# Shaping a minibinder against a VOC family protein

A proline, followed by two glycines, marks a loop at one edge of this binding site on a VOC family protein from Chloroflexota. Nearby lie a short, alanine-rich helix and strands bearing aromatic side chains.

Target, possibly one domain of the protein: MANPVVYFEIGGRGADGLREFYSELFGWNISEAEAASAAGSPYWFVQGEEGGIPGGIIKTDENMPPNYVMFYVQSDDLQATLDKVVSLGGTAVVPPSDIPGGMGQIAVFMDPEKNVIGLHKWNEKG

Starting binder, 66 residues in three helices: SLEERIEKFRERLRKAAEVLKRQGDPNYKDVLDFAENREFTEDNFPPYDHLASVLIAFGQERRLRQ

Folding the sequences together gives this model.
């Protein structure tokens, strides 16, 4: 069964400018995720349009790549997926990490060409 | 030190929870519980050094809960 892409993320030093750029270019509905921003990195949600996926825009700092684009693939077992990534020539970068509130986990890997890709596991029915 | 890094992460989550509480979002209780009671070790902590905003965002995106 194919694992779907469920979320995208765009990072940049000028993320508030990126918010304006994508809103003007594509008409994306973008709003600040105030709680996420309060946790340290300014963050904006991109509302998923009909037939599309939702995403985020995050302001990067010196502890992050200066800019990036990535997507998150849904998986029911993040550690098993990361183990398979390694067996296929990729690299585990962030191990399965809990989302506060028991909502699931995320992980991050690099494929063999060093593209950074996210993983997401959902733990509940909602 | 690890202890200082853990406390910085906990403070970040407390700030996020305060916003959630002002917004009337009951998830603030779960975020606070995670901040205060989750045990961290050198082996499991490194992801949390810089992912607080990302993790909070994922917890709030309702589309992903389907």
């Amino acid at each position: 069964m194919a694992n779907p892409v469920v979320y995208f993320e765009i990072g940049g030093r000028g993320a508030d400018g990126l918010r304006e750029f994508y809103s003007e270019l594509f008409g994306w509905n973008i709003s600040e995720a105030e709680a996420a921003s309060a946790a340290g990195s300014p963050y904006w949600f991109v509302q998923g349009e009909e037939g599309g996926i939702p995403g985020g825009i995050i302001k990067t700092d010196e502890n992050m790549p200066p800019n990036y684009v990535m997507f998150y693939v849904q998986s029911d077992d993040l550690q098993a997926t990361l183990d398979k990534v390694v067996s296929l020539g990729g690299t585990a970068v962030v191990p399965p990490s809990d989302i506060p509130g028991g909502m699931g986990q995320i992980a991050v890997f690099m494929d063999p060409e060093k593209n950074v890709i996210g993983l997401h596991k959902w733990n509940e029915k909602g | 030190s690890l202890e200082e890094r853990i406390e910085k992460f906990r403070e970040r989550l407390r700030k996020a929870a305060e916003v959630l509480k002002r917004q009337g979002d009951p998830n603030y209780k779960d975020v606070l519980d995670f901040a205060e009671n989750r045990e961290f070790t050198e082996d499991n902590f490194p992801p949390y050094d810089h992912l607080a905003s990302v993790l909070i965002a994922f917890g709030q995106e309702r589309r992903l809960r389907q």

All structures and binding effects here are computed, not measured. Each variant is compared with its parent, the best design so far.

## 1. N27Y

Problem: What does N27Y do in the binder's second helix?

Solution: It brings a predicted gain and is carried forward. N27 has no lasting target contact, whereas tyrosine rests against the target's P100 and hydrogen-bonds to its backbone. That pairing plausibly helps, though contacts also shift elsewhere.

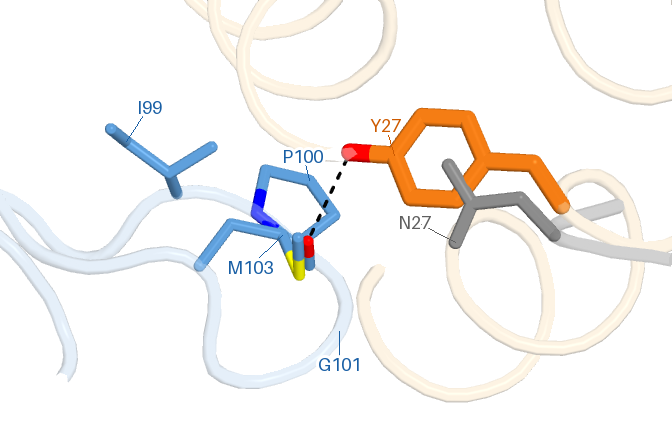
N27Y near the target's P100 and G101, with the old side chain gray, the new one orange and target residues blue. These views use one predicted model apiece and draw its polar contacts as dashes; the description keeps to bonds found in a majority of the models.

## 2. A16L

Problem: How does A16L fare in the first helix?

Solution: The predicted loss is large. A16 lies against the target's A35, and the leucine variant has no reliable modelled placement. The space between the helices may be too tight.

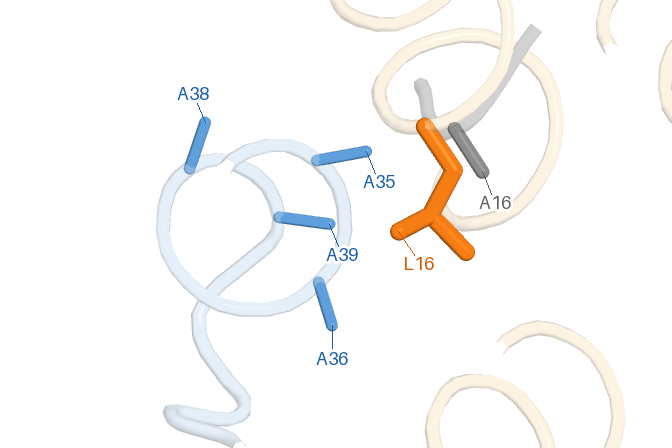
A16L beside the target's A35, A36, A38 and A39.

## 3. Q23D

Problem: Does Q23D, also in the first helix, matter?

Solution: Predicted affinity hardly moves, so the parent stays. Aspartate replaces a hydrogen bond to the target's E34 with a nearby like charge. A new salt bridge from binder R22 to E34 may compensate.

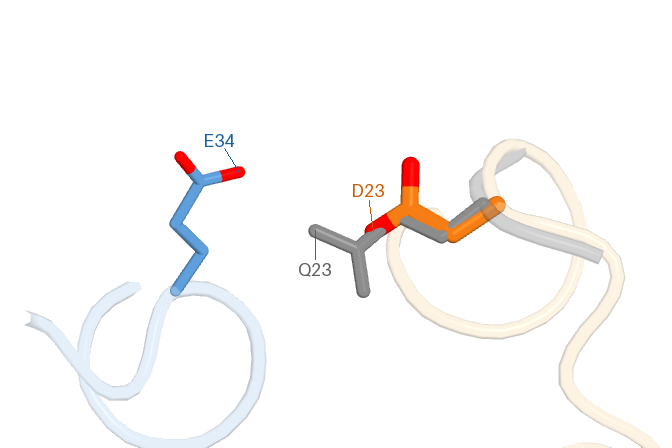
Q23D beside the target's E34.

## 4. A16N/Y48L/F58L

Problem: What follows from A16N/Y48L/F58L, spanning the first and third helices?

Solution: The trio is expected to reduce affinity sharply. N16 adds a hydrogen bond to the target's A35 backbone, but L48 loses target V93, and L58 loses target Y72, I106 and H120. Poorer filling could be responsible, though no swap is isolated.

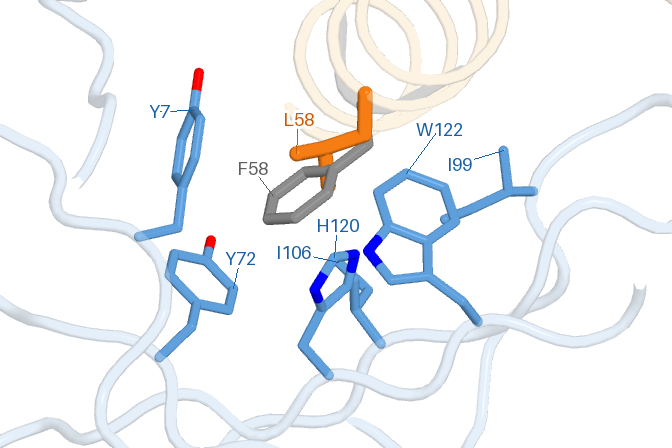
F58L among the target's Y7, Y72, I99, I106 and H120.

## 5. D30N

Problem: What if D30N removes a charge from the second helix?

Solution: The prediction is essentially unchanged, and D30 remains. Both side chains touch the target's G101, suggesting that this contact needs no charge.

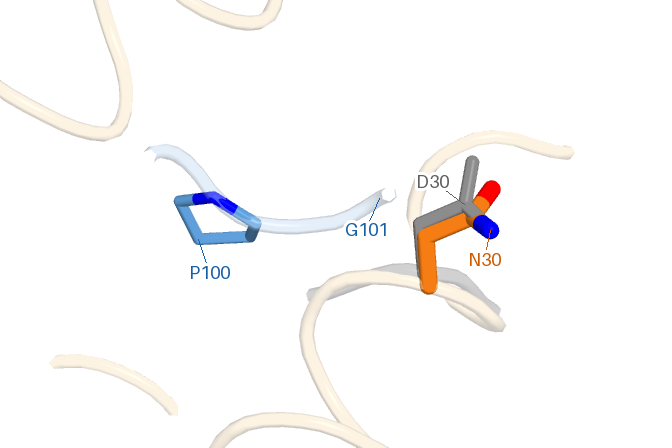
D30N near the target's P100 and G101.

## 6. D43E/Q60A/E61L

Problem: How do a loop swap and two third-helix swaps, D43E/Q60A/E61L, combine?

Solution: They come out level in the prediction and are not kept. Either acid at 43 only grazes the target's P95. A60 nearly lets go of target F45, while L61 trades target P54 for Y7 and F45, so the effects may cancel.

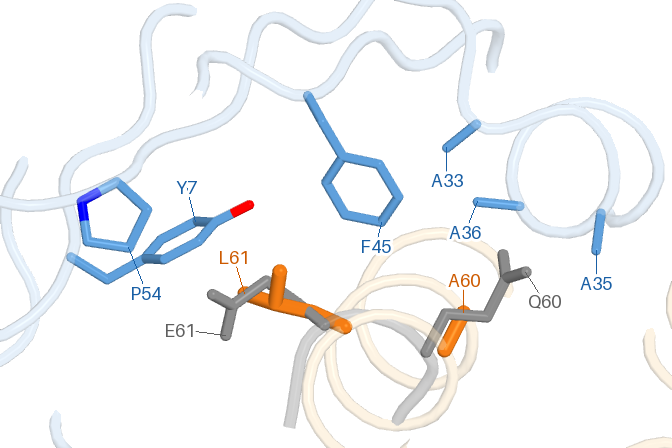
Q60A and E61L near the target's Y7, F45 and P54.

## 7. R38K/P47V/H50R

Problem: What about R38K in a loop with P47V/H50R in the third helix?

Solution: The set is expected to enhance affinity and joins the parent. K38 preserves the salt bridge to the target's D98, while V47 and R50 loosen contacts with target V94 and M64, respectively. Binder Y48 shifts toward target S97 and D98, hydrogen-bonding to the latter's backbone. That may help, but no single swap can take credit.

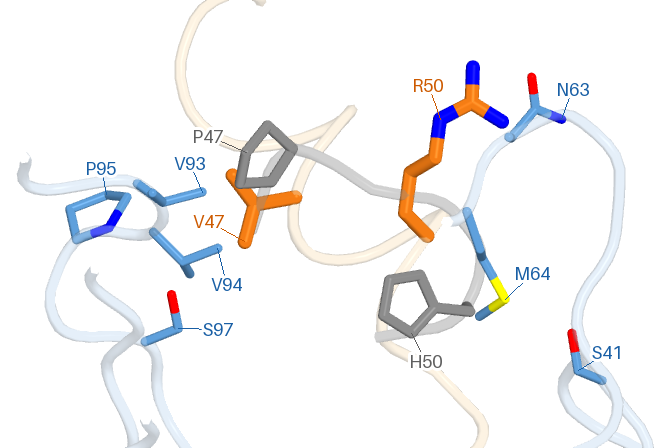
P47V and H50R near the target's N63, M64, V94 and P95.

## 8. V54F

Problem: How does the third helix respond to V54F?

Solution: A predicted gain makes this the new parent. Valine scarcely reaches the target's strands, while phenylalanine settles against its Y7, Y72 and I106. The ring probably fills spare hydrophobic space, although binder L55 and F58 give up I106 and Y72, respectively.

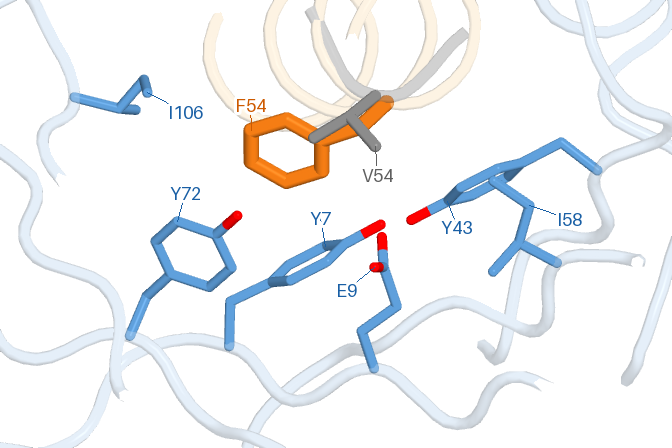
V54F among the target's Y7, Y72 and I106.

## 9. Y48E

Problem: What is the effect of Y48E, early in the third helix?

Solution: The result is a predicted loss. Tyrosine lies along the target's S97 and D98 and hydrogen-bonds to the D98 backbone. Glutamate holds no lasting contact, and its charge may be unwelcome near that aspartate.

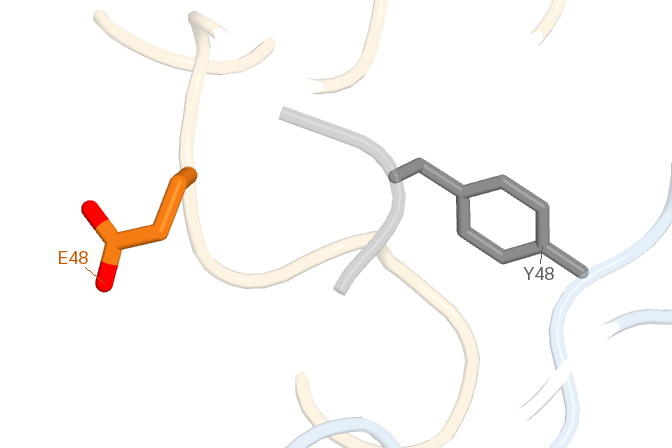
Y48E, with the old binder laid onto the new pose and no target residue close enough to draw.

## 10. Y27L

Problem: What happens with Y27L in the second helix?

Solution: Leucine is expected to reduce affinity. It touches the target's G101 but gives up tyrosine's packing and hydrogen bond at P100, and binder Q23 loses its bond to target E34. Hydrophobicity alone seems insufficient here.

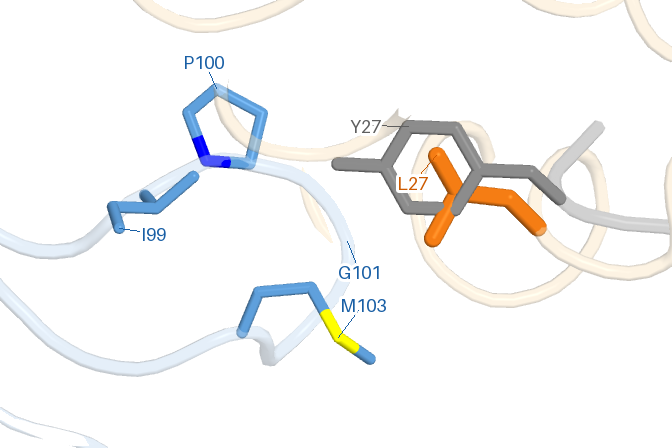
Y27L near the target's P100 and G101.

## 11. R62Y

Problem: How does R62Y play out late in the third helix?

Solution: Predicted affinity falls. Arginine stretches across the target's M103, H120 and W122, while tyrosine retains only W122. A long, flexible chain apparently follows this surface better than a rigid ring.

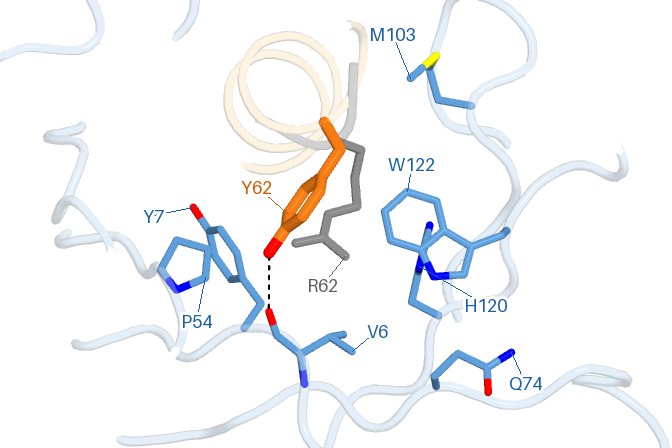
R62Y near the target's M103, H120 and W122.

## 12. F34W

Problem: Does enlarging a second-helix ring with F34W make a difference?

Solution: No clear change is predicted, so F34 stays. Tryptophan extends the contact from the target's P100 to D98 and I99, but binder L55 loses I99, perhaps offsetting the extra coverage.

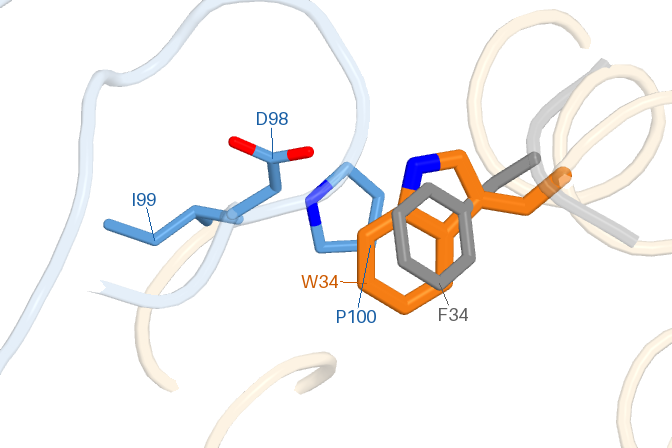
F34W against the target's D98, I99 and P100.

## 13. R12L/E61D/Q66N

Problem: What comes of R12L/E61D/Q66N, near the binder's two ends?

Solution: Together they give a large predicted loss. L12 cannot make arginine's hydrogen bond to the target's A39 backbone. The shorter D61 trades target Y7 and P54 for F45, and N66 leaves target M103 and W122. Any of these could contribute.

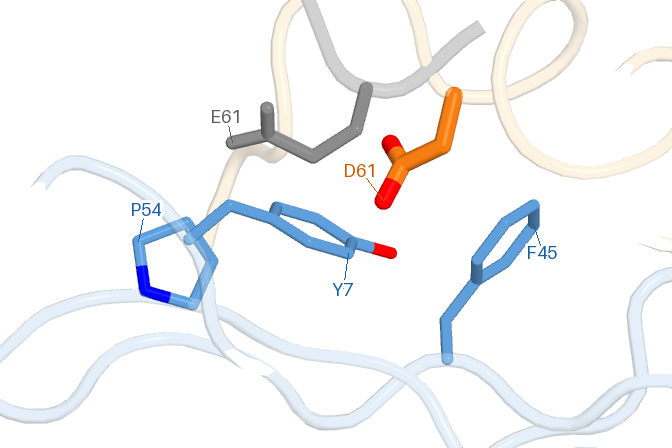
E61D near the target's Y7, F45 and P54.

## 14. A16L

Problem: How does A16L behave in the current parent?

Solution: Again, it is expected to reduce affinity greatly. This time leucine is placed against the target's A35 and A39, but binder R12 and A52 lose their packing with A39, and V19 loses target E34. The bulk seems to displace its neighbors.

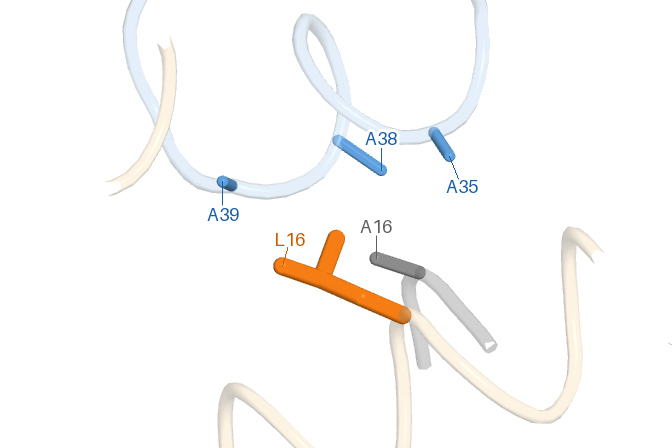
A16L beside the target's A35, A38 and A39.

## 15. E61Y

Problem: What does a ring bring to the third helix in E61Y?

Solution: It brings a predicted loss. Tyrosine keeps the target's P54 and exchanges Y7 for F45, while binder F58 and R62 lose target I106 and H120, respectively. Leucine passed in a combination, so ring bulk is a likelier culprit than lost charge.

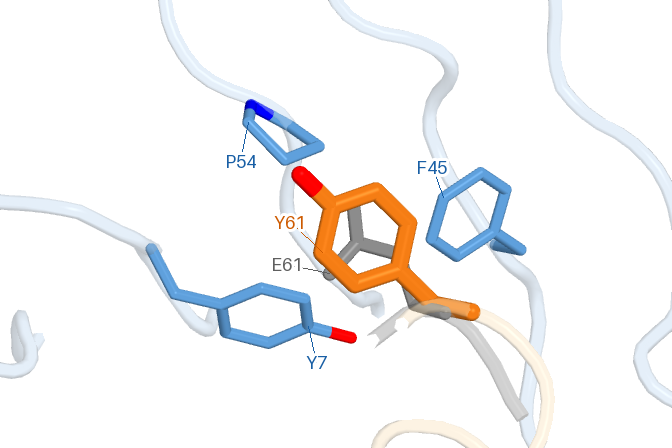
E61Y near the target's Y7, F45 and P54.

## 16. A52Y

Problem: Where does A52Y, in the third helix, leave the design?

Solution: Far behind, with a large predicted loss. Alanine touches the target's A39; tyrosine adds a backbone hydrogen bond there and reaches G40. However, binder S53 loses its hydrogen bond to G40 and its packing with target A36 and G40, suggesting crowding.

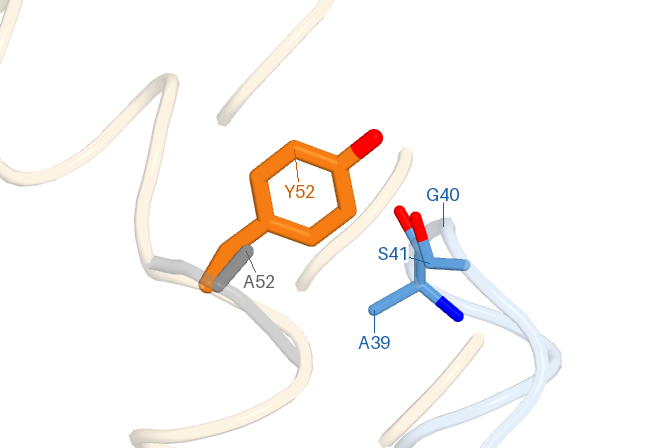
A52Y beside the target's A39, G40 and S41.

## 17. R22N

Problem: What happens when R22N neutralizes a first-helix charge?

Solution: Predicted affinity holds steady, and the parent stands. The salt bridge to the target's E34 disappears with no replacement. Water may compete for these charges, leaving the pair worth little.

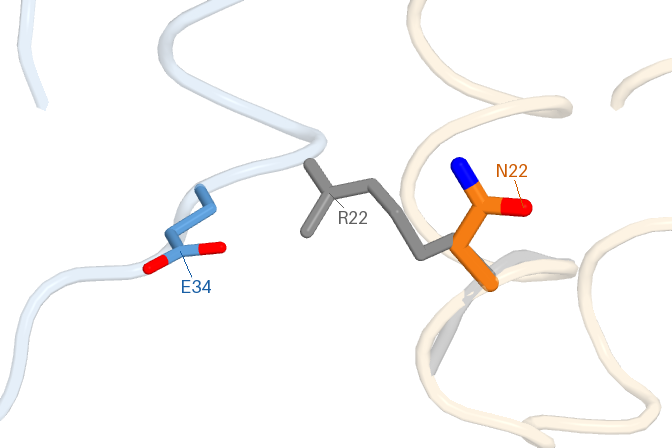
R22N near the target's E34.

## 18. V19Y/D30L/F34W

Problem: How does V19Y/D30L/F34W fare across the first two helices?

Solution: A steep loss is predicted, and the complex cannot be modelled reliably. In the parent, V19 meets the target's E34 and A35, D30 its G101, and F34 its P100. F34W alone was neutral, which casts suspicion on the other swaps or the combination.

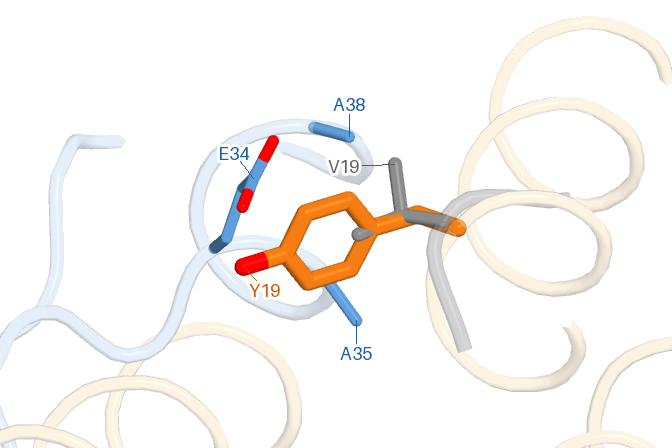
V19Y near the target's E34, A35 and A38, with the variant laid onto the earlier design's pose.

## The best design

Variant 8 is the best overall, carrying N27Y/R38K/P47V/H50R/V54F. It shows a large predicted gain over the start, with a confidently modelled interface.

Final binder: SLEERIEKFRERLRKAAEVLKRQGDPYYKDVLDFAENKEFTEDNFPVYDRLASFLIAFGQERRLRQ

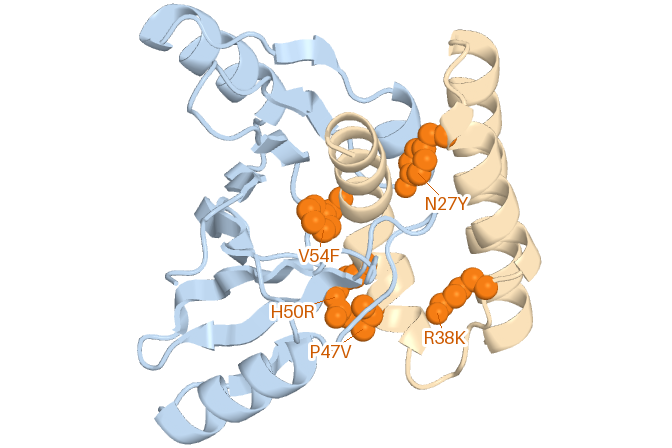
The final complex, with the target pale blue, the binder pale orange and side chains that differ from the start as orange spheres.

## What this target wants

On the target's strands, the predictions favor aromatic filling: binder F54 against Y7, Y72 and I106. Binder F58 sits alongside, though it was changed only in combination. Nearby, long, flexible R62 covers the target's M103, H120 and W122.

Along the target's D98–P100 loop, they favor tyrosines at binder positions 27 and 48, each combining packing with a backbone hydrogen bond. Either phenylalanine or tryptophan serves at 34.

Against the target's short helix, they favor alanine at binder positions 16 and 52, leaving S53 room to hydrogen-bond to the target backbone. Polar positions 22, 23 and 30 appear more forgiving.

The predictions argue against bulk at 16 or 52, leucine at 27, glutamate at 48, and tyrosine at 61 or 62. A new contact can cost its neighbors more than it adds.